Side-chain edits in a minibinder for a nucleotidyltransferase domain protein

The target is a nucleotidyltransferase domain protein from Desulfobacteraceae: MMINKKHIITLLKEYKKKQAKKFGVTKMGIFGSVARGTVNKDSDIDIVVELSKRNLLNRIGLKMSLENFLGMPVDVVTYREDLSPLLKERISKDVIYV

The starting design is a minibinder of 88 residues: PPSPASRADVEEAKAIIKKIALIVFGDDQGVDELFAQMDGSGNRGVAAILNLAASKLTGRLPDRHRYLIRRLRAIADRLEGAADEEDQ

Predicted structure:
Amino acid sequence: MMINKKHIITLLKEYKKKQAKKFGVTKMGIFGSVARGTVNKDSDIDIVVELSKRNLLNRIGLKMSLENFLGMPVDVVTYREDLSPLLKERISKDVIYV
Amino acid sequence: PPSPASRADVEEAKAIIKKIALIVFGDDQGVDELFAQMDGSGNRGVAAILNLAASKLTGRLPDRHRYLIRRLRAIADRLEGAADEEDQ
Repeated sequence: MMINKKHIITLLKEYKKKQAKKFGVTKMGIFGSVARGTVNKDSDIDIVVELSKRNLLNRIGLKMSLENFLGMPVDVVTYREDLSPLLKERISKDVIYV
Repeated sequence: PPSPASRADVEEAKAIIKKIALIVFGDDQGVDELFAQMDGSGNRGVAAILNLAASKLTGRLPDRHRYLIRRLRAIADRLEGAADEEDQ
């Protein structure tokens, strides 16, 4: 099966509905190559979240849970006000929230 | 107050956790929140945190780094021992 933007968005909507709440996810989106429609087999999936449970254990759990669900490597960025302006701009430019 | 070994064990665990964060994420975001949780917990609470971290990481680190999981569990065992002594 070919992995593309529409398929990934569909999977993430299902993930958010079924699993994301236990990790304290209050908002979830994609950005980067997936959001731009340029994903390939070597791509990591860039995901931004807002979390009510911000500690490292929750971050590890969420990353592993998403990788198991999607079958692809995932980079999870936890949104914080102190993120660099460059990263905030990159996220806001591309993001597609699910 | 808990034995001096409990404080040394907690600091060793923090160092290992920071190393794991760098291996897994390439950064250490979220360690401060976890460390604050550890600092606000007793020895048994910290041991539970370390065992949970080890459980989540089992089978998920490269072989060369798997010893870090064993170190976390060893520290958790020592902290549980210290907590048991406090309960006496």

The site is a mostly helical surface on which target L56, L57, I60 and M64 form a hydrophobic strip. Around it lie the target's polar and charged R54, N55, R59, K63, E67, N68 and R80. The binder meets this surface with its first three helices and adjoining loops. All structures here are computed, so every effect on binding is a prediction and not a measurement. Each design is made from, and compared with, the best one so far, called the incumbent. Edits always refer to the binder.

Design 1 combines I17L, L34F and L57E, and the result is a large predicted loss. In the incumbent, binder I17 in helix 1 only grazes target L56, binder L34 in helix 2 rests against target N55, L56 and L57, and binder L57 in helix 3 meets target I60. The variant has no reliable bound structure, so its contacts are unknown. A charge beside the hydrophobic strip and a bulky ring at position 34 are both plausible costs, but they cannot be separated here.

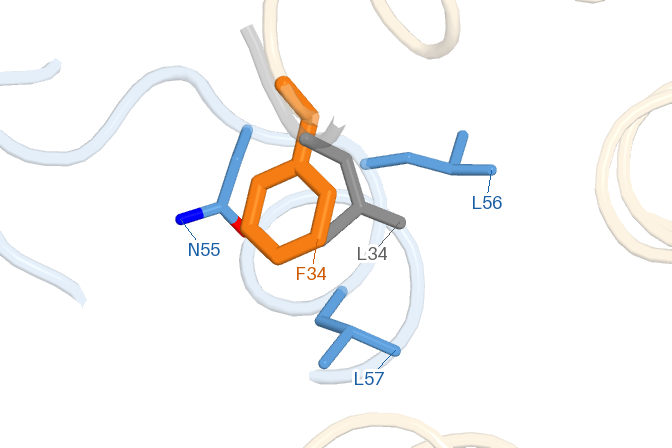
L34F is shown with the variant overlaid on the earlier pose, the old side chain in gray, the new one in orange, and target N55, L56 and L57 in blue. The close-ups each come from a single predicted structure, whose polar contacts are dashed; the text counts only contacts that most of the models share.

Design 2, with L34Q, K56I and R60L, is predicted to impair binding. It makes position 34 polar, replaces a helix 3 lysine that skims target L57, I60 and G61, and removes a loop arginine that lies against target M64. Again the binder cannot be placed with confidence. Lost packing at position 34 or 60 may contribute, though no single edit can be blamed.

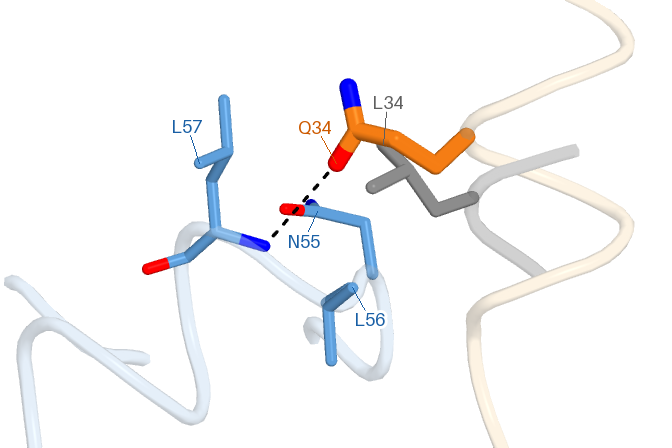
L34Q is shown beside target N55, L56 and L57.

Design 3 carries D27L, V31L and L52G, a set predicted to be severely damaging. In the incumbent, binder D27, in the loop after helix 1, forms a salt bridge with target R59. Binder V31 in helix 2 brushes target L56, and binder L52 in helix 3 sits against target L57. Leucine cannot keep the salt bridge, and glycine both removes a packing side chain and tends to destabilize a helix. Either could matter, but the variant's placement is too uncertain to tell.

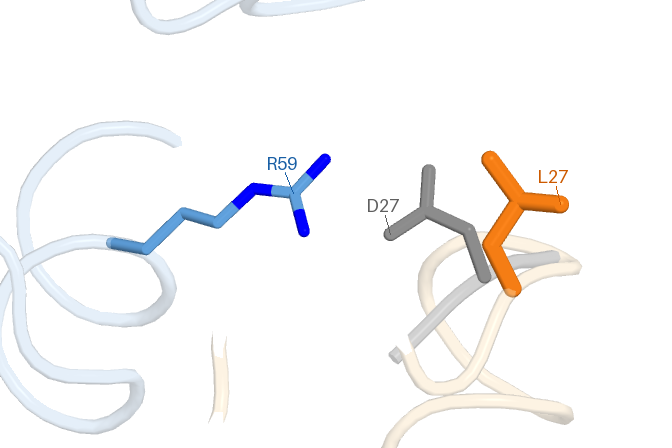
D27L is shown near target R59, with the variant overlaid on the earlier pose.

Design 4 makes the single edit F25Q and gives a large predicted loss. Binder F25, in helix 1, lies against target L56, R59, I60 and K63. An aromatic ring suits such a place because it can cover both aliphatic residues and the hydrocarbon stems of arginine and lysine. No dependable pose emerges with glutamine, which suggests that this broad nonpolar contact anchors the binder.

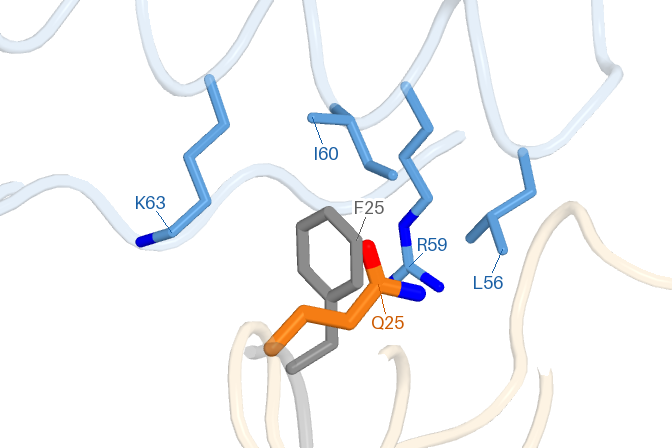
F25Q is shown among target L56, R59, I60 and K63, with the variant overlaid on the earlier pose.

Design 5 pairs G30S with R60Y and is predicted to impair binding. At loop position 30, serine keeps the glycine's backbone-to-backbone hydrogen bond with target L56 and adds packing there, but neighboring binder Q29 loses its backbone hydrogen bond to target R59. Binder Y60 keeps the contact with target M64, reaches target I60 and K63, and hydrogen bonds to target E67. Added contacts are thus no guarantee of a gain. A disturbed loop may outweigh them, although neither edit is tested alone. The starting design remains the incumbent.

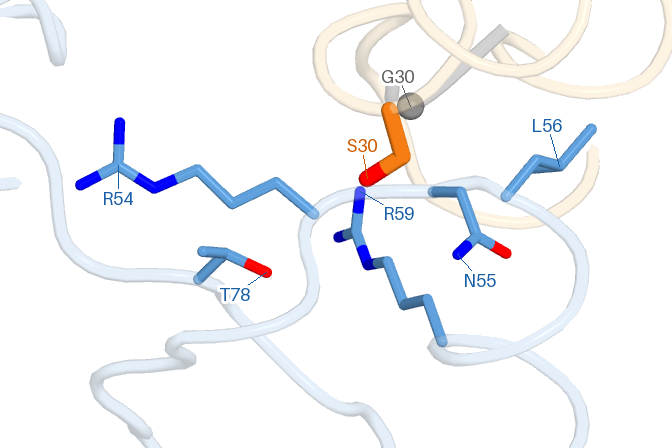
G30S is shown with target R54, N55, L56, R59 and T78.

Design 6 introduces V24L, which is predicted to improve binding. Valine at this helix 1 position touches target K63, whereas leucine meets target I60. The longer side chain may help by reaching the hydrophobic strip, and leucine also generally favors a helix more than valine does. V24L is carried forward in the new incumbent.

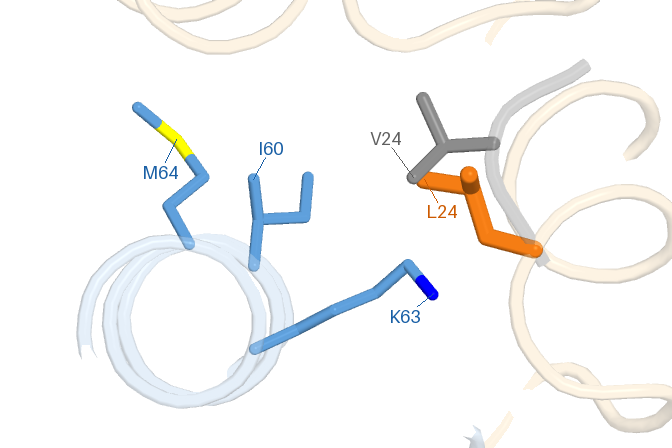
V24L is shown with target I60, K63 and M64.

Design 7 adds I17L and Q29D, for a predicted gain. Binder L17 now settles against target L56, which isoleucine only grazed. Binder D29 keeps the backbone hydrogen bond to target R59 and the packing against target R80, and exchanges a hydrogen bond to that R80 for a salt bridge with target R54. A carboxylate is a natural partner for this arginine-rich edge. Elsewhere, binder V31 gains contact with target L56 and binder I49 with target L57, while binder K56 shifts from target L57 to I60. The gain belongs to the pair, and both edits are kept.

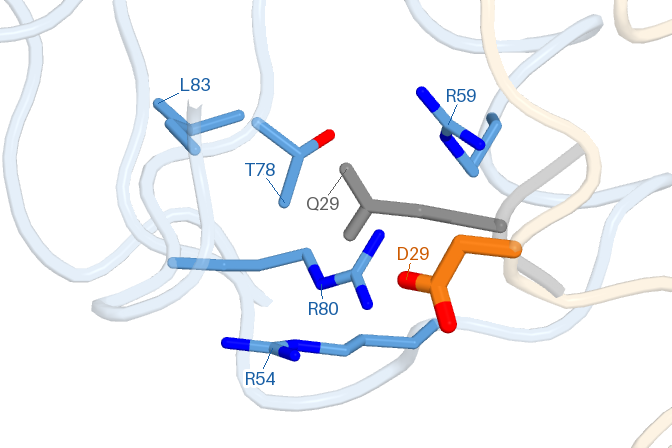
Q29D is shown with target R54, R59, T78, R80 and L83.

Design 8 brings together V31A, K56L and R66Q, and the combination is predicted to be advantageous. Binder K56 lay against target I60, and leucine in its place covers both target I60 and G61. Glycine leaves a helix surface open, so a nonpolar neighbor can approach closely. Binder A31 largely withdraws from target L56, and position 66 in helix 4 has no persistent target contact before or after. Binder L24 picks up target M64 and binder L34 picks up target L56, while the packing by binder L17 and I49 recedes. Better coverage of the strip is a reasonable explanation, but no edit is isolated. All three pass into the new incumbent.

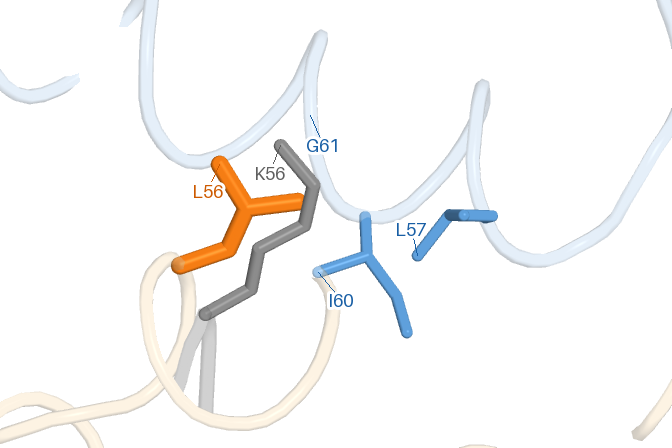
K56L is shown with target L57, I60 and G61.

Design 9 makes A53F and L56Y in helix 3, and a large predicted loss follows. Binder A53 scarcely reached target L57, while phenylalanine presses on target L56, L57 and I60. The tyrosine keeps the contacts with target I60 and G61 and adds target L57. Meanwhile target N55 loses both its packing with binder L34 and its hydrogen bond from binder Q37. The two rings together may wedge helix 2 away from the target.

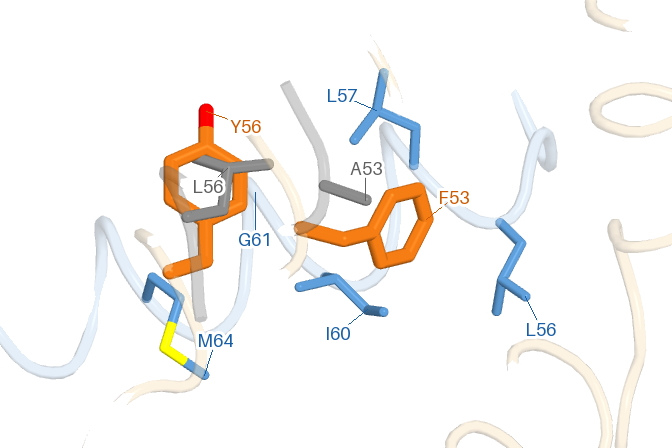
L56Y and A53F are shown with target L56, L57, I60, G61 and M64.

Design 10 tests L34F alone, and the edit is predicted to be damaging. Phenylalanine touches the same target residues as leucine, namely N55, L56 and L57, so the contacts do not explain the loss. The larger, rigid ring may simply fit this space less well.

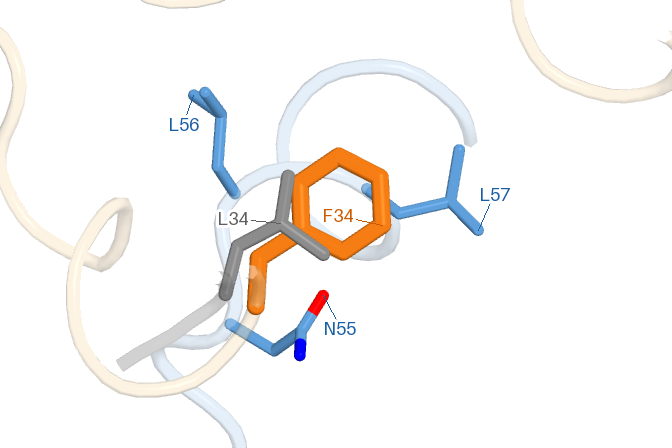
L34F is shown with target N55, L56 and L57.

Design 11 combines I49T, L57Q and R60M and yields a predicted loss. Position 49 in helix 3 stays at the fringe of target L57. Binder Q57 still meets target I60, but now offers a polar amide to a nonpolar partner. In this incumbent, binder R60 lies along target M64, hydrogen bonds to its backbone and to target N68, and forms a salt bridge with target E67. Methionine touches target K63 and M64 but makes none of those polar links. Target M64 also loses contact with binder L24 and gains it with binder L56. The missing arginine network and the polarity at position 57 are both plausible causes.

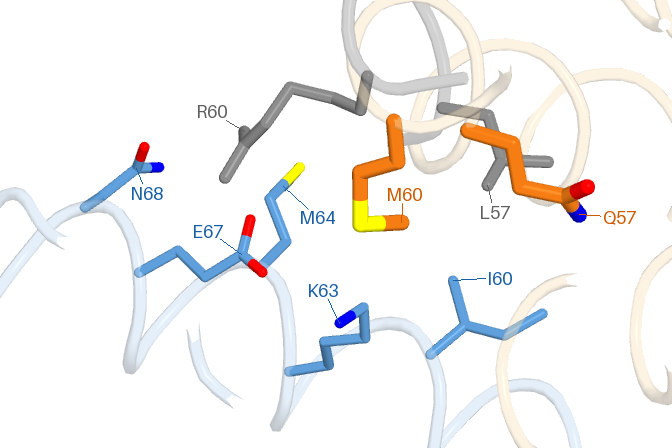
R60M and L57Q are shown with target I60, K63, M64, E67 and N68.

Design 12 makes the reversion L24V, which is predicted to be tolerated, with no clear change. Leucine spans target I60, K63 and M64, while valine retains only target K63. Given design 6, a loss might be expected, and the contacts do not account for its absence. Perhaps the intervening edits make the longer reach less important. The incumbent keeps L24.

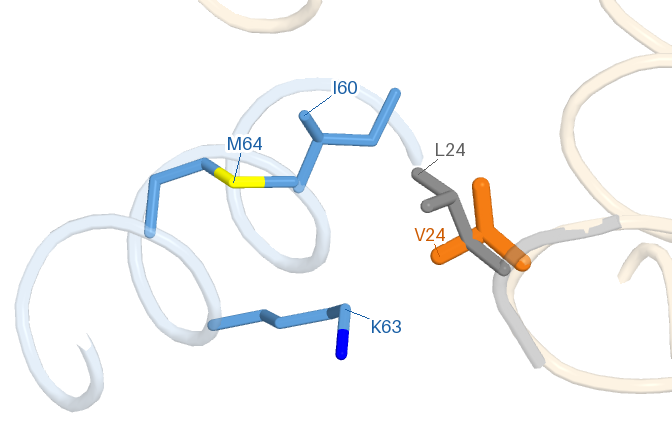
L24V is shown with target I60, K63 and M64.

Design 13, the reversion D29Q, leaves predicted binding about the same. In the incumbent, binder D29 forms salt bridges with target R54 and R80. Glutamine gives these up but hydrogen bonds to target R80, and it preserves both the packing there and the backbone hydrogen bond to target R59. The charge therefore seems dispensable in this setting, which cautions against crediting design 7 to its salt bridge. The incumbent is unchanged.

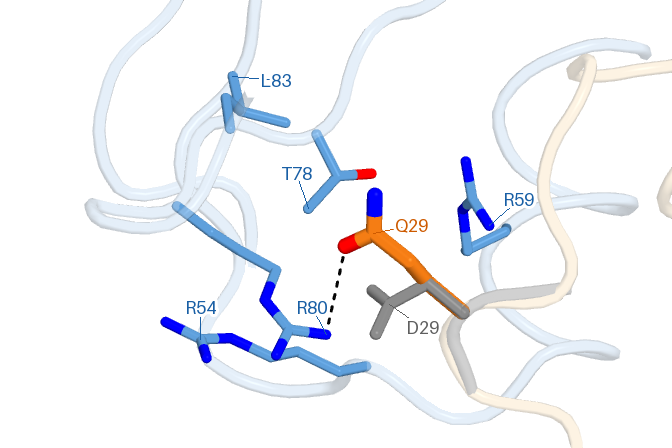
D29Q is shown with target R54, R59, T78, R80 and L83.

Design 14 introduces D27E and is predicted to be neutral. Glutamate maintains the salt bridge with target R59 and extends to form another with target R80. The added pairing brings no evident benefit, possibly because water competes for these charges and a longer side chain costs more to hold in place. Binder D27 stays.

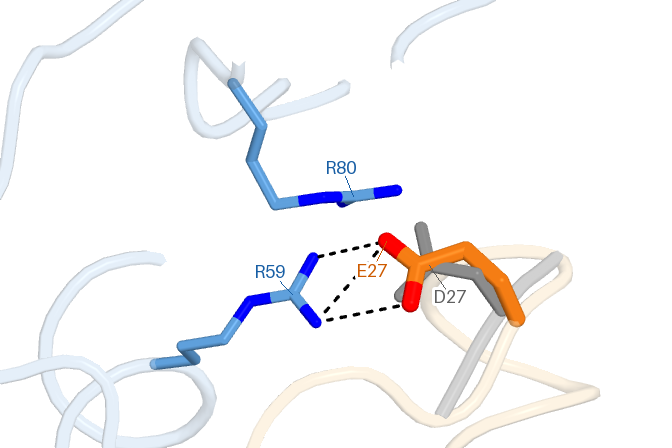
D27E is shown with target R59 and R80.

Design 15 joins D29Q with L34T, and the pair is predicted to be tolerated, without an advantage. Binder Q29 behaves as in design 13 and also hydrogen bonds to the backbone of target T78. Threonine trades the leucine's packing against target N55, L56 and L57 for a hydrogen bond to the backbone of target L56. Binder I49 and A53 close in on target L57, while binder Q37 loses its bond to target N55. Position 34 can evidently accept a small polar residue, perhaps because the new bond and nearby packing compensate. Neither edit is adopted.

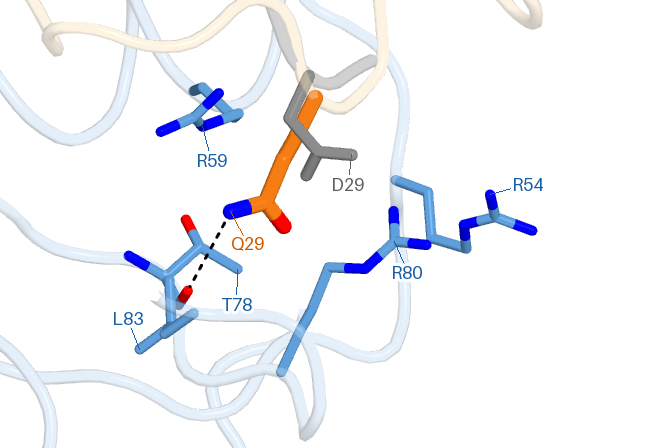
D29Q is shown near target R54, R59, T78, R80 and L83.

Design 16 makes G30L, which is predicted to impair binding severely. Leucine keeps the backbone hydrogen bond with target L56 and adds packing against target L56 and R59. However, the salt bridges from binder D27 to target R59 and from binder D29 to target R54 disappear, as does the contact of binder L24 with target M64. As with serine in design 5, a side chain at position 30 is accompanied by lost interactions nearby. The loop probably depends on glycine's small size or backbone freedom.

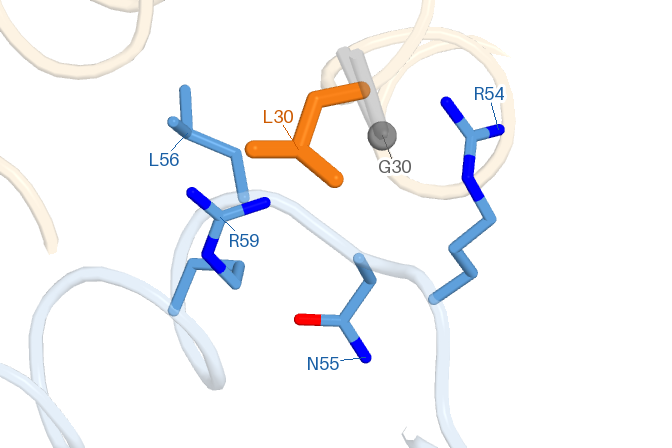
G30L is shown with target R54, N55, L56 and R59.

The best of the series is design 8, which carries I17L, V24L, Q29D, V31A, K56L and R66Q. It shows a large predicted gain over the start, and its interface is modeled with confidence.

Its sequence is: PPSPASRADVEEAKAILKKIALILFGDDDGADELFAQMDGSGNRGVAAILNLAASLLTGRLPDRHQYLIRRLRAIADRLEGAADEEDQ

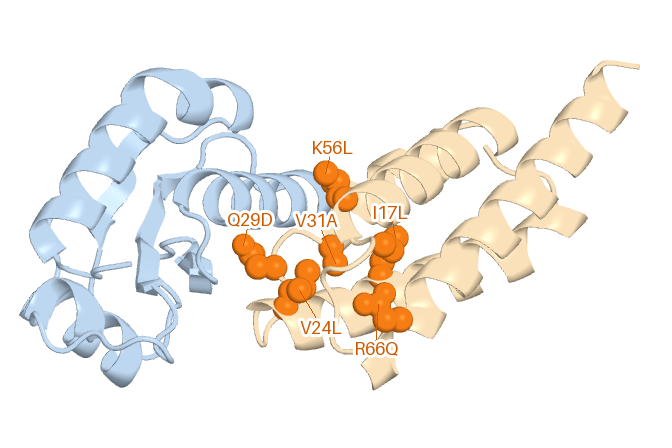
The whole final complex is shown with the target in pale blue, the binder in pale orange, and the side chains that differ from the start as orange spheres.

Against this target, the predictions favor a closely fitted nonpolar surface over the hydrophobic strip. Binder F25 has the clearest support as an anchor, accompanied by binder A21 and leucines at binder positions 24, 34, 52, 56 and 57. There is some latitude, since valine at 24 is tolerated in the best design, as is threonine at 34 alongside D29Q.

Around the strip, the predictions favor polar partners. These are an acidic residue at binder 27 for target R59, aspartate or glutamine at binder 29 beside target R80, and glycine at binder 30, whose backbone bonds to target L56. The best design also pairs binder Q37 with target N55 and binder R60 with target M64, E67 and N68, although neither position is tested alone.

The predictions argue against glutamine at binder 25, a bulky side chain at 30 and phenylalanine at 34. With less certainty, because the edits come in groups, they also disfavor paired aromatic rings at binder 53 and 56, glycine at 52, and polar or charged residues at 57. A new contact is best judged together with the contacts it displaces.